Researcher: The target is a DUF3077 domain-containing protein from an unclassified Pseudomonas.

Target sequence: MNNDLPMKSTSSNIFNVRPGLSPEDALTNASELLASAVSMGYHGAFELVGAQRDKALGILQLVEMAQMLVDQTLEKQFPAA

Starting antibody Fv, numbered sequentially along each chain: VH: QVQLQQPGTDLVKPGASVKLSCKASGYDFTKLDFHWVKQRPGQGLEWIGNINGNNGNTNQNEKFKNKATLTVDKSSSTAYMHLSSLTSEDSAVYYCAIRYRRALYWGQGTTLTVSS VL: DIVMTQSQKFMSTSVGDRVSVTCKASQNVGIQLAWYQQKPGQSPKALIYSTSLRVSGVPDRFTGSGSGTDFTLTISDVQSEDLTEYFCEQSLVWPVTFGGGTKLEIK

In silico complex, binder last:
Amino acid sequence: MNNDLPMKSTSSNIFNVRPGLSPEDALTNASELLASAVSMGYHGAFELVGAQRDKALGILQLVEMAQMLVDQTLEKQFPAA
Amino acid sequence: QVQLQQPGTDLVKPGASVKLSCKASGYDFTKLDFHWVKQRPGQGLEWIGNINGNNGNTNQNEKFKNKATLTVDKSSSTAYMHLSSLTSEDSAVYYCAIRYRRALYWGQGTTLTVSS
Amino acid sequence: DIVMTQSQKFMSTSVGDRVSVTCKASQNVGIQLAWYQQKPGQSPKALIYSTSLRVSGVPDRFTGSGSGTDFTLTISDVQSEDLTEYFCEQSLVWPVTFGGGTKLEIK
Repeated sequence: MNNDLPMKSTSSNIFNVRPGLSPEDALTNASELLASAVSMGYHGAFELVGAQRDKALGILQLVEMAQMLVDQTLEKQFPAA
Repeated sequence: QVQLQQPGTDLVKPGASVKLSCKASGYDFTKLDFHWVKQRPGQGLEWIGNINGNNGNTNQNEKFKNKATLTVDKSSSTAYMHLSSLTSEDSAVYYCAIRYRRALYWGQGTTLTVSS
Repeated sequence: DIVMTQSQKFMSTSVGDRVSVTCKASQNVGIQLAWYQQKPGQSPKALIYSTSLRVSGVPDRFTGSGSGTDFTLTISDVQSEDLTEYFCEQSLVWPVTFGGGTKLEIK
């Protein structure tokens, strides 16, 4: 009786670097997602006042810092010009 | 390196329509976000709209909603802007540009002259 | 629409000087601010994006700073080829809007 074959995963697409997704494509997509989140977030934050607005703007500053890091990496490793 | 190729000039009569072209090369067209900008002396730069090179989705400045129509043709790697009911107010340099890494990278521009 | 104001249309400077071009937004645009150079008869060239990131190949003498509503492009050690026009762009909200431009001229 031979049930000792290696356990096979049938969920090979849970988290992976998808075939054909280059580092440049991944970072470019991340940059665009971050830019979209920043735009939507500022729109929402401007409808708030006082401490709630301050908190929202603080969060958006962190997202913008992440966007700058992604964009700087793209510029260094995959120069546009 | 993306290159954007626009015809240098176009001359049209008032009341006519024109279709300005912007041919992209050196990058996957379906990943490009095309912007159109009008520049007249003394009027500065005016953003007309943008169009996604993959799916043709647009955002458009309300000021140009009834003047400009944006399209793309993937098979020719070309973005187009159709301007209708031309008047002398439409005489300008029209740039196509791509938004890449949060900046615009501009073509050479087409000088449109609407002449009576 | 977000109005982008460059209050100085013309600025006089000399080669070797340090000059600062300002841009004010009518409302907070976060860091979504770019600077362009445009020489007569040419299309704009990107210099700075995301407020302070230089496009590859742009000289170190160009620096961007600011956030929110007040932004500055600083040119240190001005060169003769820098004596041209500069404008800002916000891209946080539609429609994208541009400053009116600032032309640097020889003193």

Modeller: All structures and binding changes here are computed predictions, not experimental observations.

Researcher: How does methionine in place of light-chain Leu92 rank against the starting sequence?

Modeller: Below it in predicted binding. In CDR-L3, the leucine rests against the target's Val38, Ser39 and Tyr42, and its backbone hydrogen-bonds to Ser39. The methionine variant cannot be placed reliably, so I can only infer that a branched side chain fits better than a flexible one.

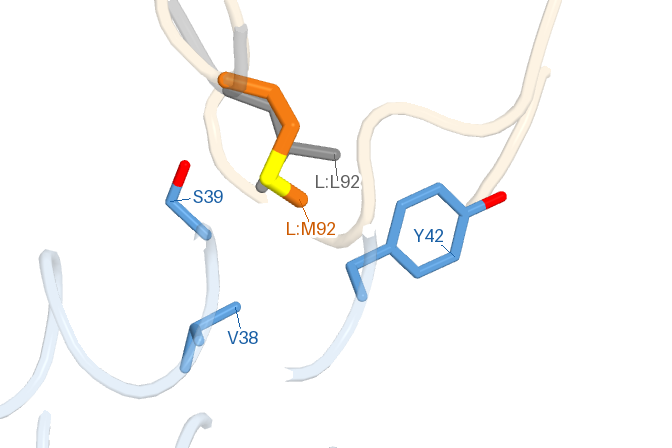
Methionine (orange) in place of light-chain Leu92 (gray), with the target's Val38, Ser39 and Tyr42 in blue. Only one of the repeated predictions is pictured each time, with dashes for its possible hydrogen bonds; the discussion ignores those that don't recur across predictions.

Researcher: Does tryptophan in place of heavy-chain Tyr27 improve complementarity?

Modeller: No, predicted binding is unchanged. This CDR-H1 tyrosine has no consistent target contact, and the larger ring only grazes the target's Glu24. The parent sequence, meaning the best so far, stays.

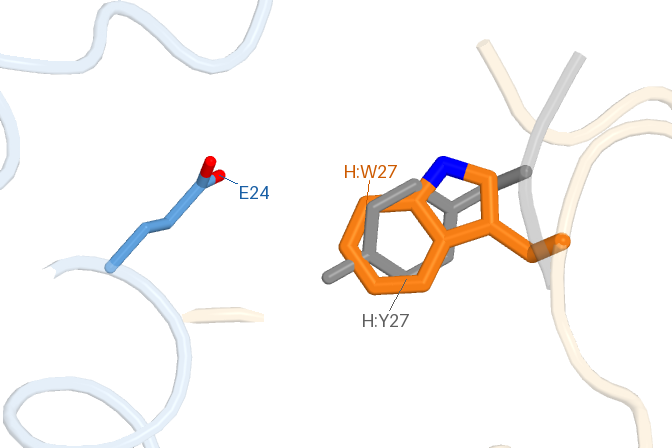
Tryptophan in place of heavy-chain Tyr27, with the target's Glu24.

Researcher: How does tyrosine in place of light-chain Arg54 affect recognition?

Modeller: Predicted recognition is essentially the same. Either side chain at this CDR-L2 position merely brushes the target's Glu75. Heavy-chain Arg102 loses its salt bridge to the target's Glu32, without an evident cost.

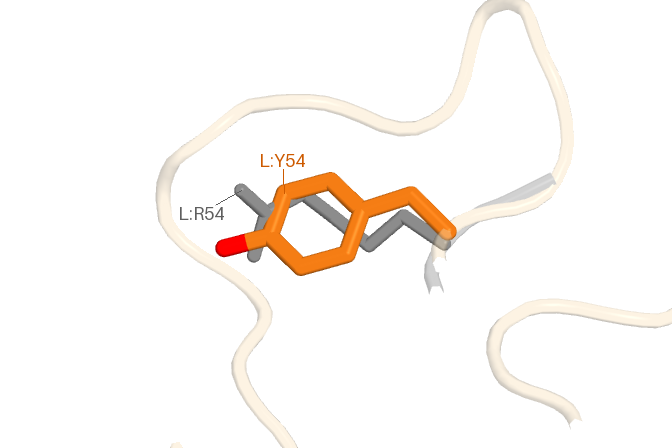
Tyrosine in place of light-chain Arg54, with no target residue close enough to draw.

Researcher: Imagine phenylalanine in place of light-chain Gly30. How would affinity compare?

Modeller: Expected affinity is lower. The CDR-L1 glycine lies just within reach of the target's Tyr42 and Glu64, and the variant has no dependable binding pose. A ring may crowd the site, or the loop may need glycine's backbone freedom.

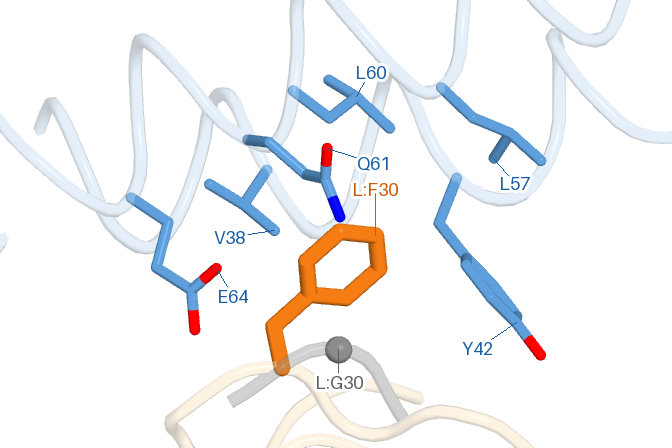
Phenylalanine in place of light-chain Gly30, with target residues including Val38, Tyr42 and Glu64.

Researcher: Where does arginine in place of heavy-chain Ala103 rank?

Modeller: Far above the parent sequence in predicted binding, so it carries forward. The CDR-H3 alanine makes no lasting contact, whereas arginine forms a salt bridge with the target's Glu75 and a hydrogen bond to the backbone of its Ala80.

Heavy-chain Tyr100 lets go of Ala80, but heavy-chain Tyr105 now hydrogen-bonds to that residue's backbone and joins light-chain Val55 against the target's Ala81. The long, positive side chain seems to tie an acidic helix to the target's tail, helping neighbours engage.

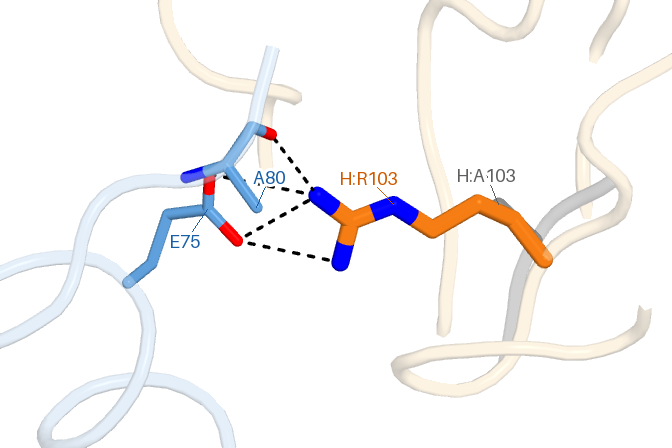
Arginine in place of heavy-chain Ala103, with the target's Glu75 and Ala80.

Researcher: Does lysine in place of light-chain Arg54 improve the fit?

Modeller: No, modelled binding holds steady. Lysine keeps the charge and the marginal contact with the target's Glu75. Since tyrosine is also tolerated, charge here appears to matter little.

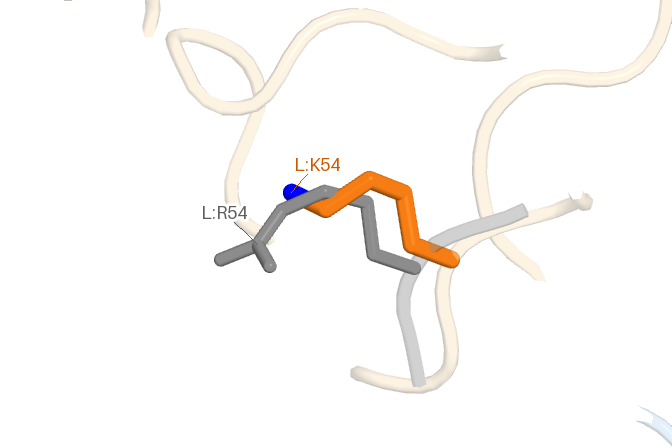
Lysine in place of light-chain Arg54, with no target residue near enough to show.

Researcher: What does lysine in place of light-chain Trp94 do to recognition?

Modeller: It looks much the same in the predictions. Neither residue at this CDR-L3 position consistently reaches the target, which probably explains why such different chemistry is accepted. Light-chain Gln32 does lose its hydrogen bond to the target's Gln67.

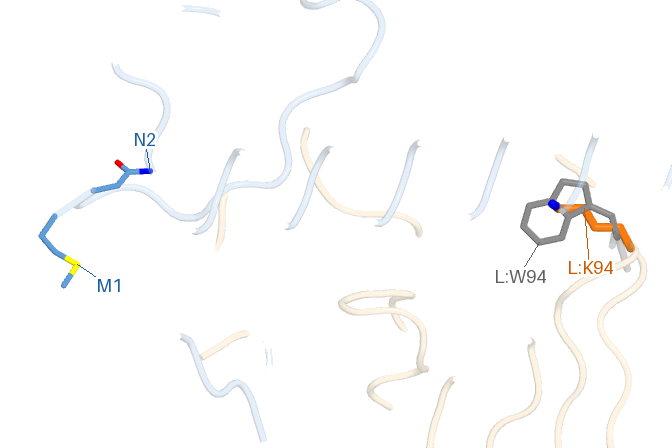
Lysine in place of light-chain Trp94, with the target's Met1 and Asn2.

Researcher: And affinity with methionine in place of light-chain Ser52?

Modeller: Predicted affinity is comparable. The CDR-L2 serine only skims the target's Met68, while methionine settles against it, and light-chain Gln32 gains a hydrogen bond to the target's Glu64. These additions are not enough to displace the parent sequence.

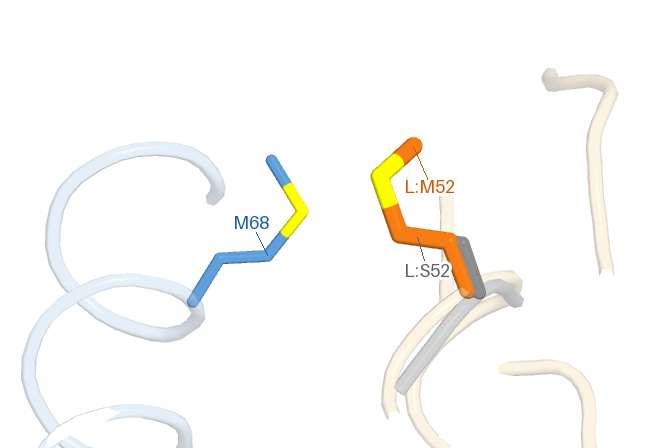
Methionine in place of light-chain Ser52, with the target's Met68.

Researcher: How does glycine in place of light-chain Ser56 rank?

Modeller: Below the parent sequence in computed binding. This CDR-L2 serine hydrogen-bonds to the target's Glu75 through both backbone and hydroxyl, and leans on its Pro79. Glycine keeps only the backbone bond, and heavy-chain Tyr105 loses its bond to the target's Ala80. The small polar side chain probably helps secure the end of the helix.

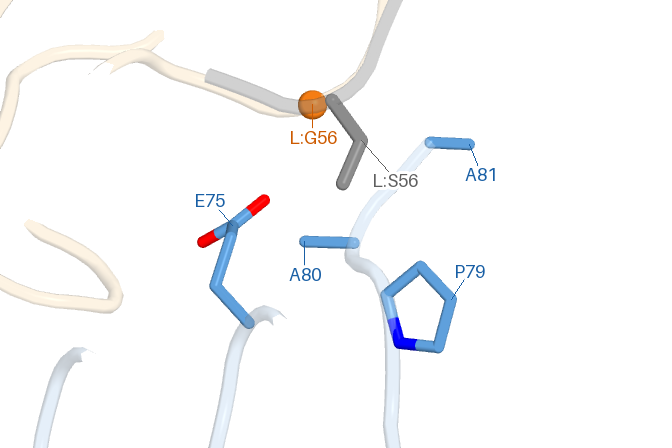
Glycine in place of light-chain Ser56, with the target's Glu75, Pro79, Ala80 and Ala81.

Researcher: Does asparagine in place of heavy-chain Asp33 improve complementarity?

Modeller: No, binding is predicted to stay level. The CDR-H1 aspartate has no stable partner on the target, while neutral asparagine lies against the target's Asp4. That contact near the chain's beginning apparently adds little.

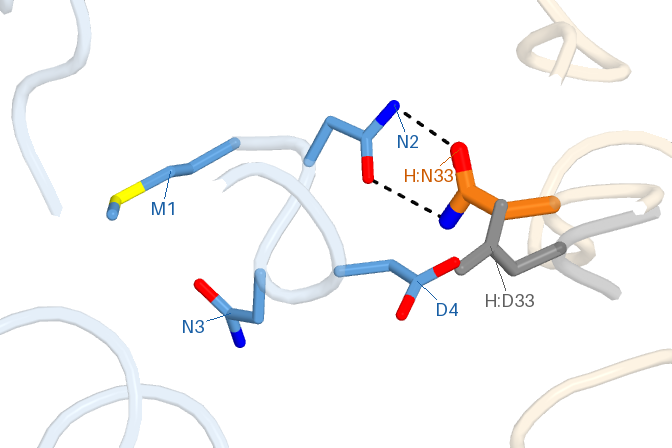
Asparagine in place of heavy-chain Asp33, with the target's Met1, Asn2, Asn3 and Asp4.

Researcher: How is recognition affected by glycine in place of light-chain Tyr49?

Modeller: Predicted recognition suffers greatly. This framework tyrosine lies across the target's Asp71 and Glu75 and hydrogen-bonds to Glu75, and glycine does neither. Heavy-chain Arg103 and Tyr105 also lose their hold on the target's tail, although light-chain Ser56 gains a bond to the Glu75 backbone. The ring seems to support the surrounding network.

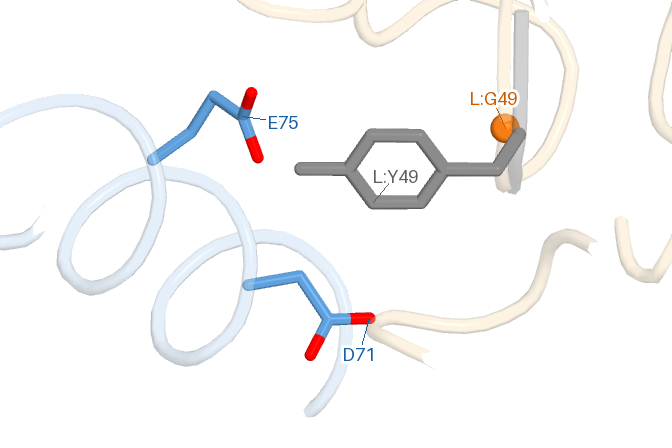
Glycine in place of light-chain Tyr49, with the target's Asp71 and Glu75.

Researcher: Suppose we have valine in place of light-chain Ser50. How does affinity compare?

Modeller: Expected affinity is higher, and this becomes the parent sequence. In CDR-L2, serine's hydrogen bond to the target's Asp71 gives way to a nonpolar contact with its Met68, and light-chain Gln32 gains a bond to the target's Glu64. Methionine at light-chain position 52 makes similar contacts without benefit, so these alone don't explain the gain. Valine's compact shape may fit this spot particularly well.

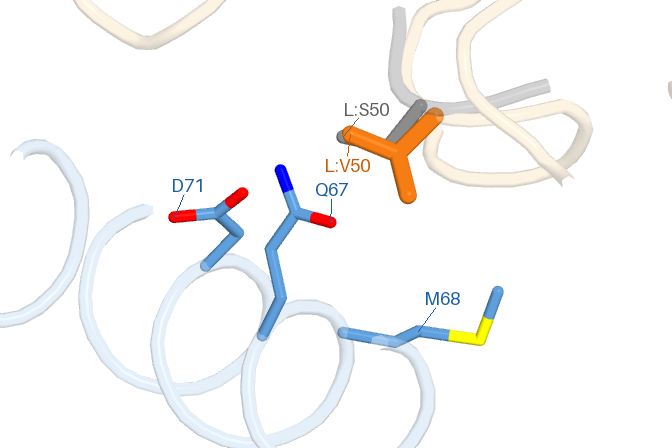
Valine in place of light-chain Ser50, with the target's Gln67, Met68 and Asp71.

Researcher: Where does phenylalanine in place of light-chain Leu92 rank?

Modeller: Far below the parent sequence in predicted binding. Leucine now touches the target's Val38, Tyr42 and Phe46. Phenylalanine trades Phe46 for a closer contact with Ser39 and keeps the backbone bond there. Light-chain Ile31 and Gln32 lose their bonds to the target's Glu64, and Gln32 leaves Val38.

Heavy-chain Lys31 and Tyr100 gain polar contacts with the target's Asp25 and Glu24, respectively, without making up the loss. Since methionine also fares worse, the site seems to select for leucine's shape beyond hydrophobicity alone.

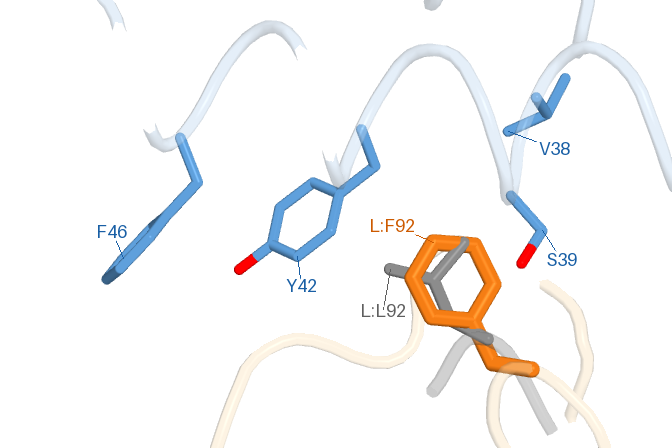
Phenylalanine in place of light-chain Leu92, with the target's Val38, Ser39, Tyr42 and Phe46.

Researcher: Does proline in place of heavy-chain Arg103 improve the fit?

Modeller: No, modelled binding worsens sharply. Proline retains neither the salt bridge to the target's Glu75 nor the bond to its Ala80. Heavy-chain Arg101 also loses Glu75, and heavy-chain Tyr105 releases the tail, though heavy-chain Tyr100 returns to Ala80. Like alanine, proline lacks the reach and charge this position appears to need.

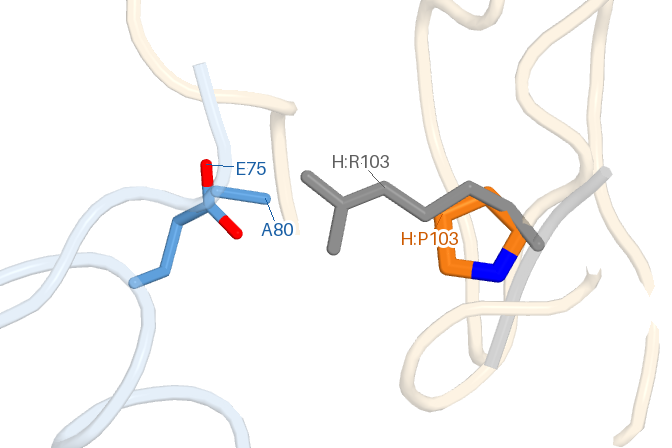
Proline in place of heavy-chain Arg103, with the target's Glu75 and Ala80.

Researcher: What happens to recognition with isoleucine in place of light-chain Val96?

Modeller: Essentially nothing, as predicted. Neither CDR-L3 residue maintains contact with the target. Heavy-chain Tyr105 gains a bond to the backbone of the target's Ala81, while heavy-chain Arg101 loses its salt bridge to Glu75, and these may offset each other.

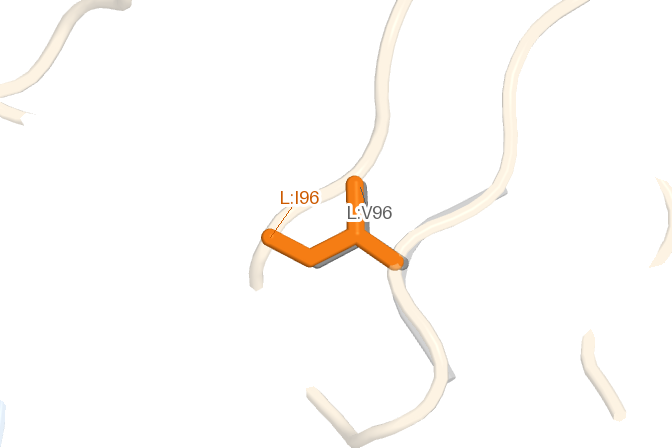
Isoleucine in place of light-chain Val96, with no target residue within drawing range.

Researcher: How would affinity compare with isoleucine in place of light-chain Val93?

Modeller: Predicted affinity is roughly unchanged. The CDR-L3 valine just reaches the target's Phe46, whereas isoleucine nestles against both His43 and Phe46. This aromatic patch accepts the extra bulk, but the parent sequence stays.

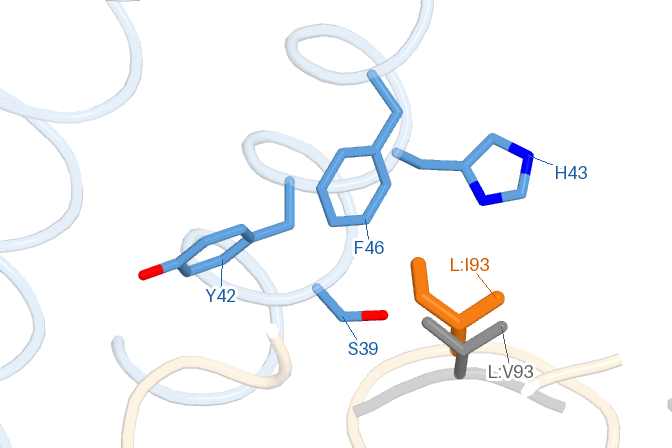
Isoleucine in place of light-chain Val93, with the target's Ser39, Tyr42, His43 and Phe46.

Researcher: How does a variant rank with methionine in place of heavy-chain Tyr105, aspartate in place of light-chain Asn28 and tyrosine in place of light-chain Leu53?

Modeller: Far below the parent sequence in computed binding. In CDR-H3, methionine loses tyrosine's bond to the target's Ala80 and hardly reaches Ala81. In CDR-L1, aspartate sits against the target's Tyr42, which asparagine only brushes. In CDR-L2, tyrosine keeps leucine's contacts with the target's Met68, Asp71 and Gln72 and adds a bond to the Met68 backbone.

Elsewhere, heavy-chain Arg101 loses its bond to the target's Leu74, and light-chain Gln32 loses Val38 and Glu64. A looser grip on the tail is one plausible cause, but no single swap can be blamed.

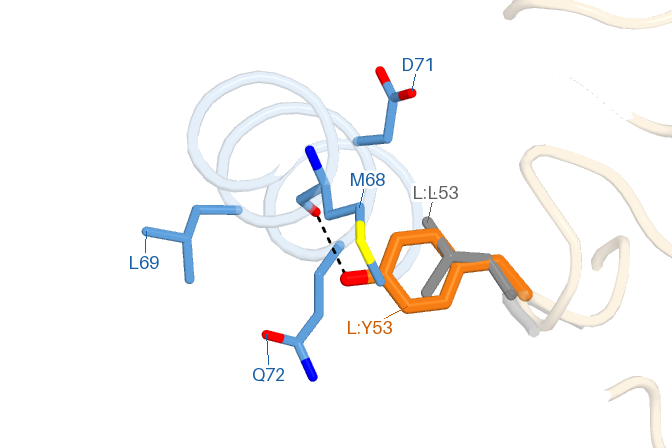
Tyrosine in place of light-chain Leu53, with the target's Met68, Leu69, Asp71 and Gln72.

Researcher: Does complementarity improve with aspartate in place of Ser91, methionine in place of Val93 and isoleucine in place of Val96, all light-chain swaps?

Modeller: Yes, predicted binding improves, and all three carry forward. Methionine spans the target's Tyr42, His43 and Phe46, where valine only skims Phe46. Positions 91 and 96, also in CDR-L3, make no consistent target contact before or after, and Ile96 alone is neutral. Methionine's flexible reach could explain the gain, but an indirect effect of aspartate or of the combination remains possible.

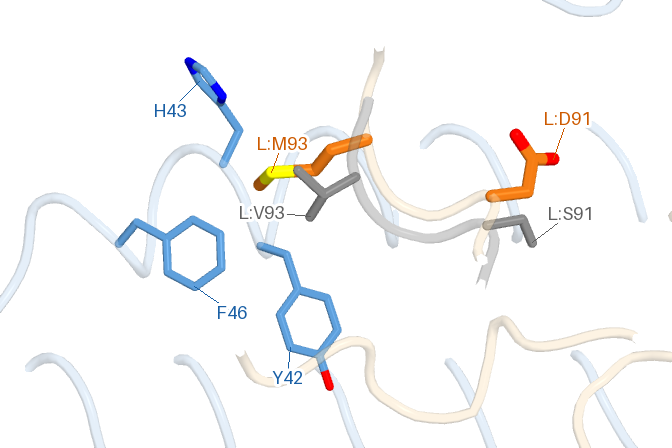
Methionine in place of light-chain Val93 and aspartate in place of light-chain Ser91, with the target's Tyr42, His43 and Phe46.

Researcher: Which design is best overall?

Modeller: That last variant, combining heavy-chain Arg103 with light-chain Val50, Asp91, Met93 and Ile96. Its interface is confidently modelled, and its predicted binding is far better than the starting design's.

Final sequence: VH: QVQLQQPGTDLVKPGASVKLSCKASGYDFTKLDFHWVKQRPGQGLEWIGNINGNNGNTNQNEKFKNKATLTVDKSSSTAYMHLSSLTSEDSAVYYCAIRYRRRLYWGQGTTLTVSS VL: DIVMTQSQKFMSTSVGDRVSVTCKASQNVGIQLAWYQQKPGQSPKALIYVTSLRVSGVPDRFTGSGSGTDFTLTISDVQSEDLTEYFCEQDLMWPITFGGGTKLEIK

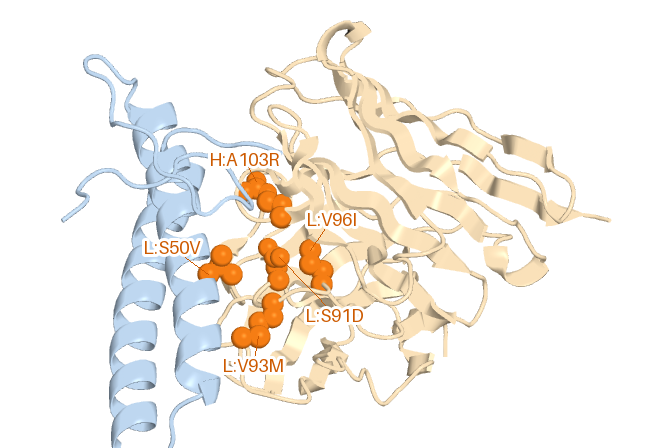
The final complex, with the target pale blue, the binder pale orange and the changed side chains as orange spheres.

Researcher: What does this target want from a binder?

Modeller: The predictions favor long, positive side chains facing its glutamates: heavy-chain Arg101 with Glu24 and Glu75, Arg102 with Glu32, and especially Arg103 with Glu75 and the Ala80 backbone. Around Glu75, they also favor light-chain Tyr49's ring and Ser56's hydroxyl.

The nonpolar patches suit carefully sized light-chain residues: Val50 joins Ile31 and Leu53 at the target's Met68, and Leu92 fits against its Val38 and Tyr42. Light-chain Met93 covers the neighbouring aromatics, though its individual contribution is uncertain.

The predictions argue against glycine at light-chain positions 49 and 56, phenylalanine at light-chain position 30, methionine or phenylalanine at light-chain position 92, and short, uncharged residues at heavy-chain position 103. Single swaps at the fringe change little, even when they add a contact.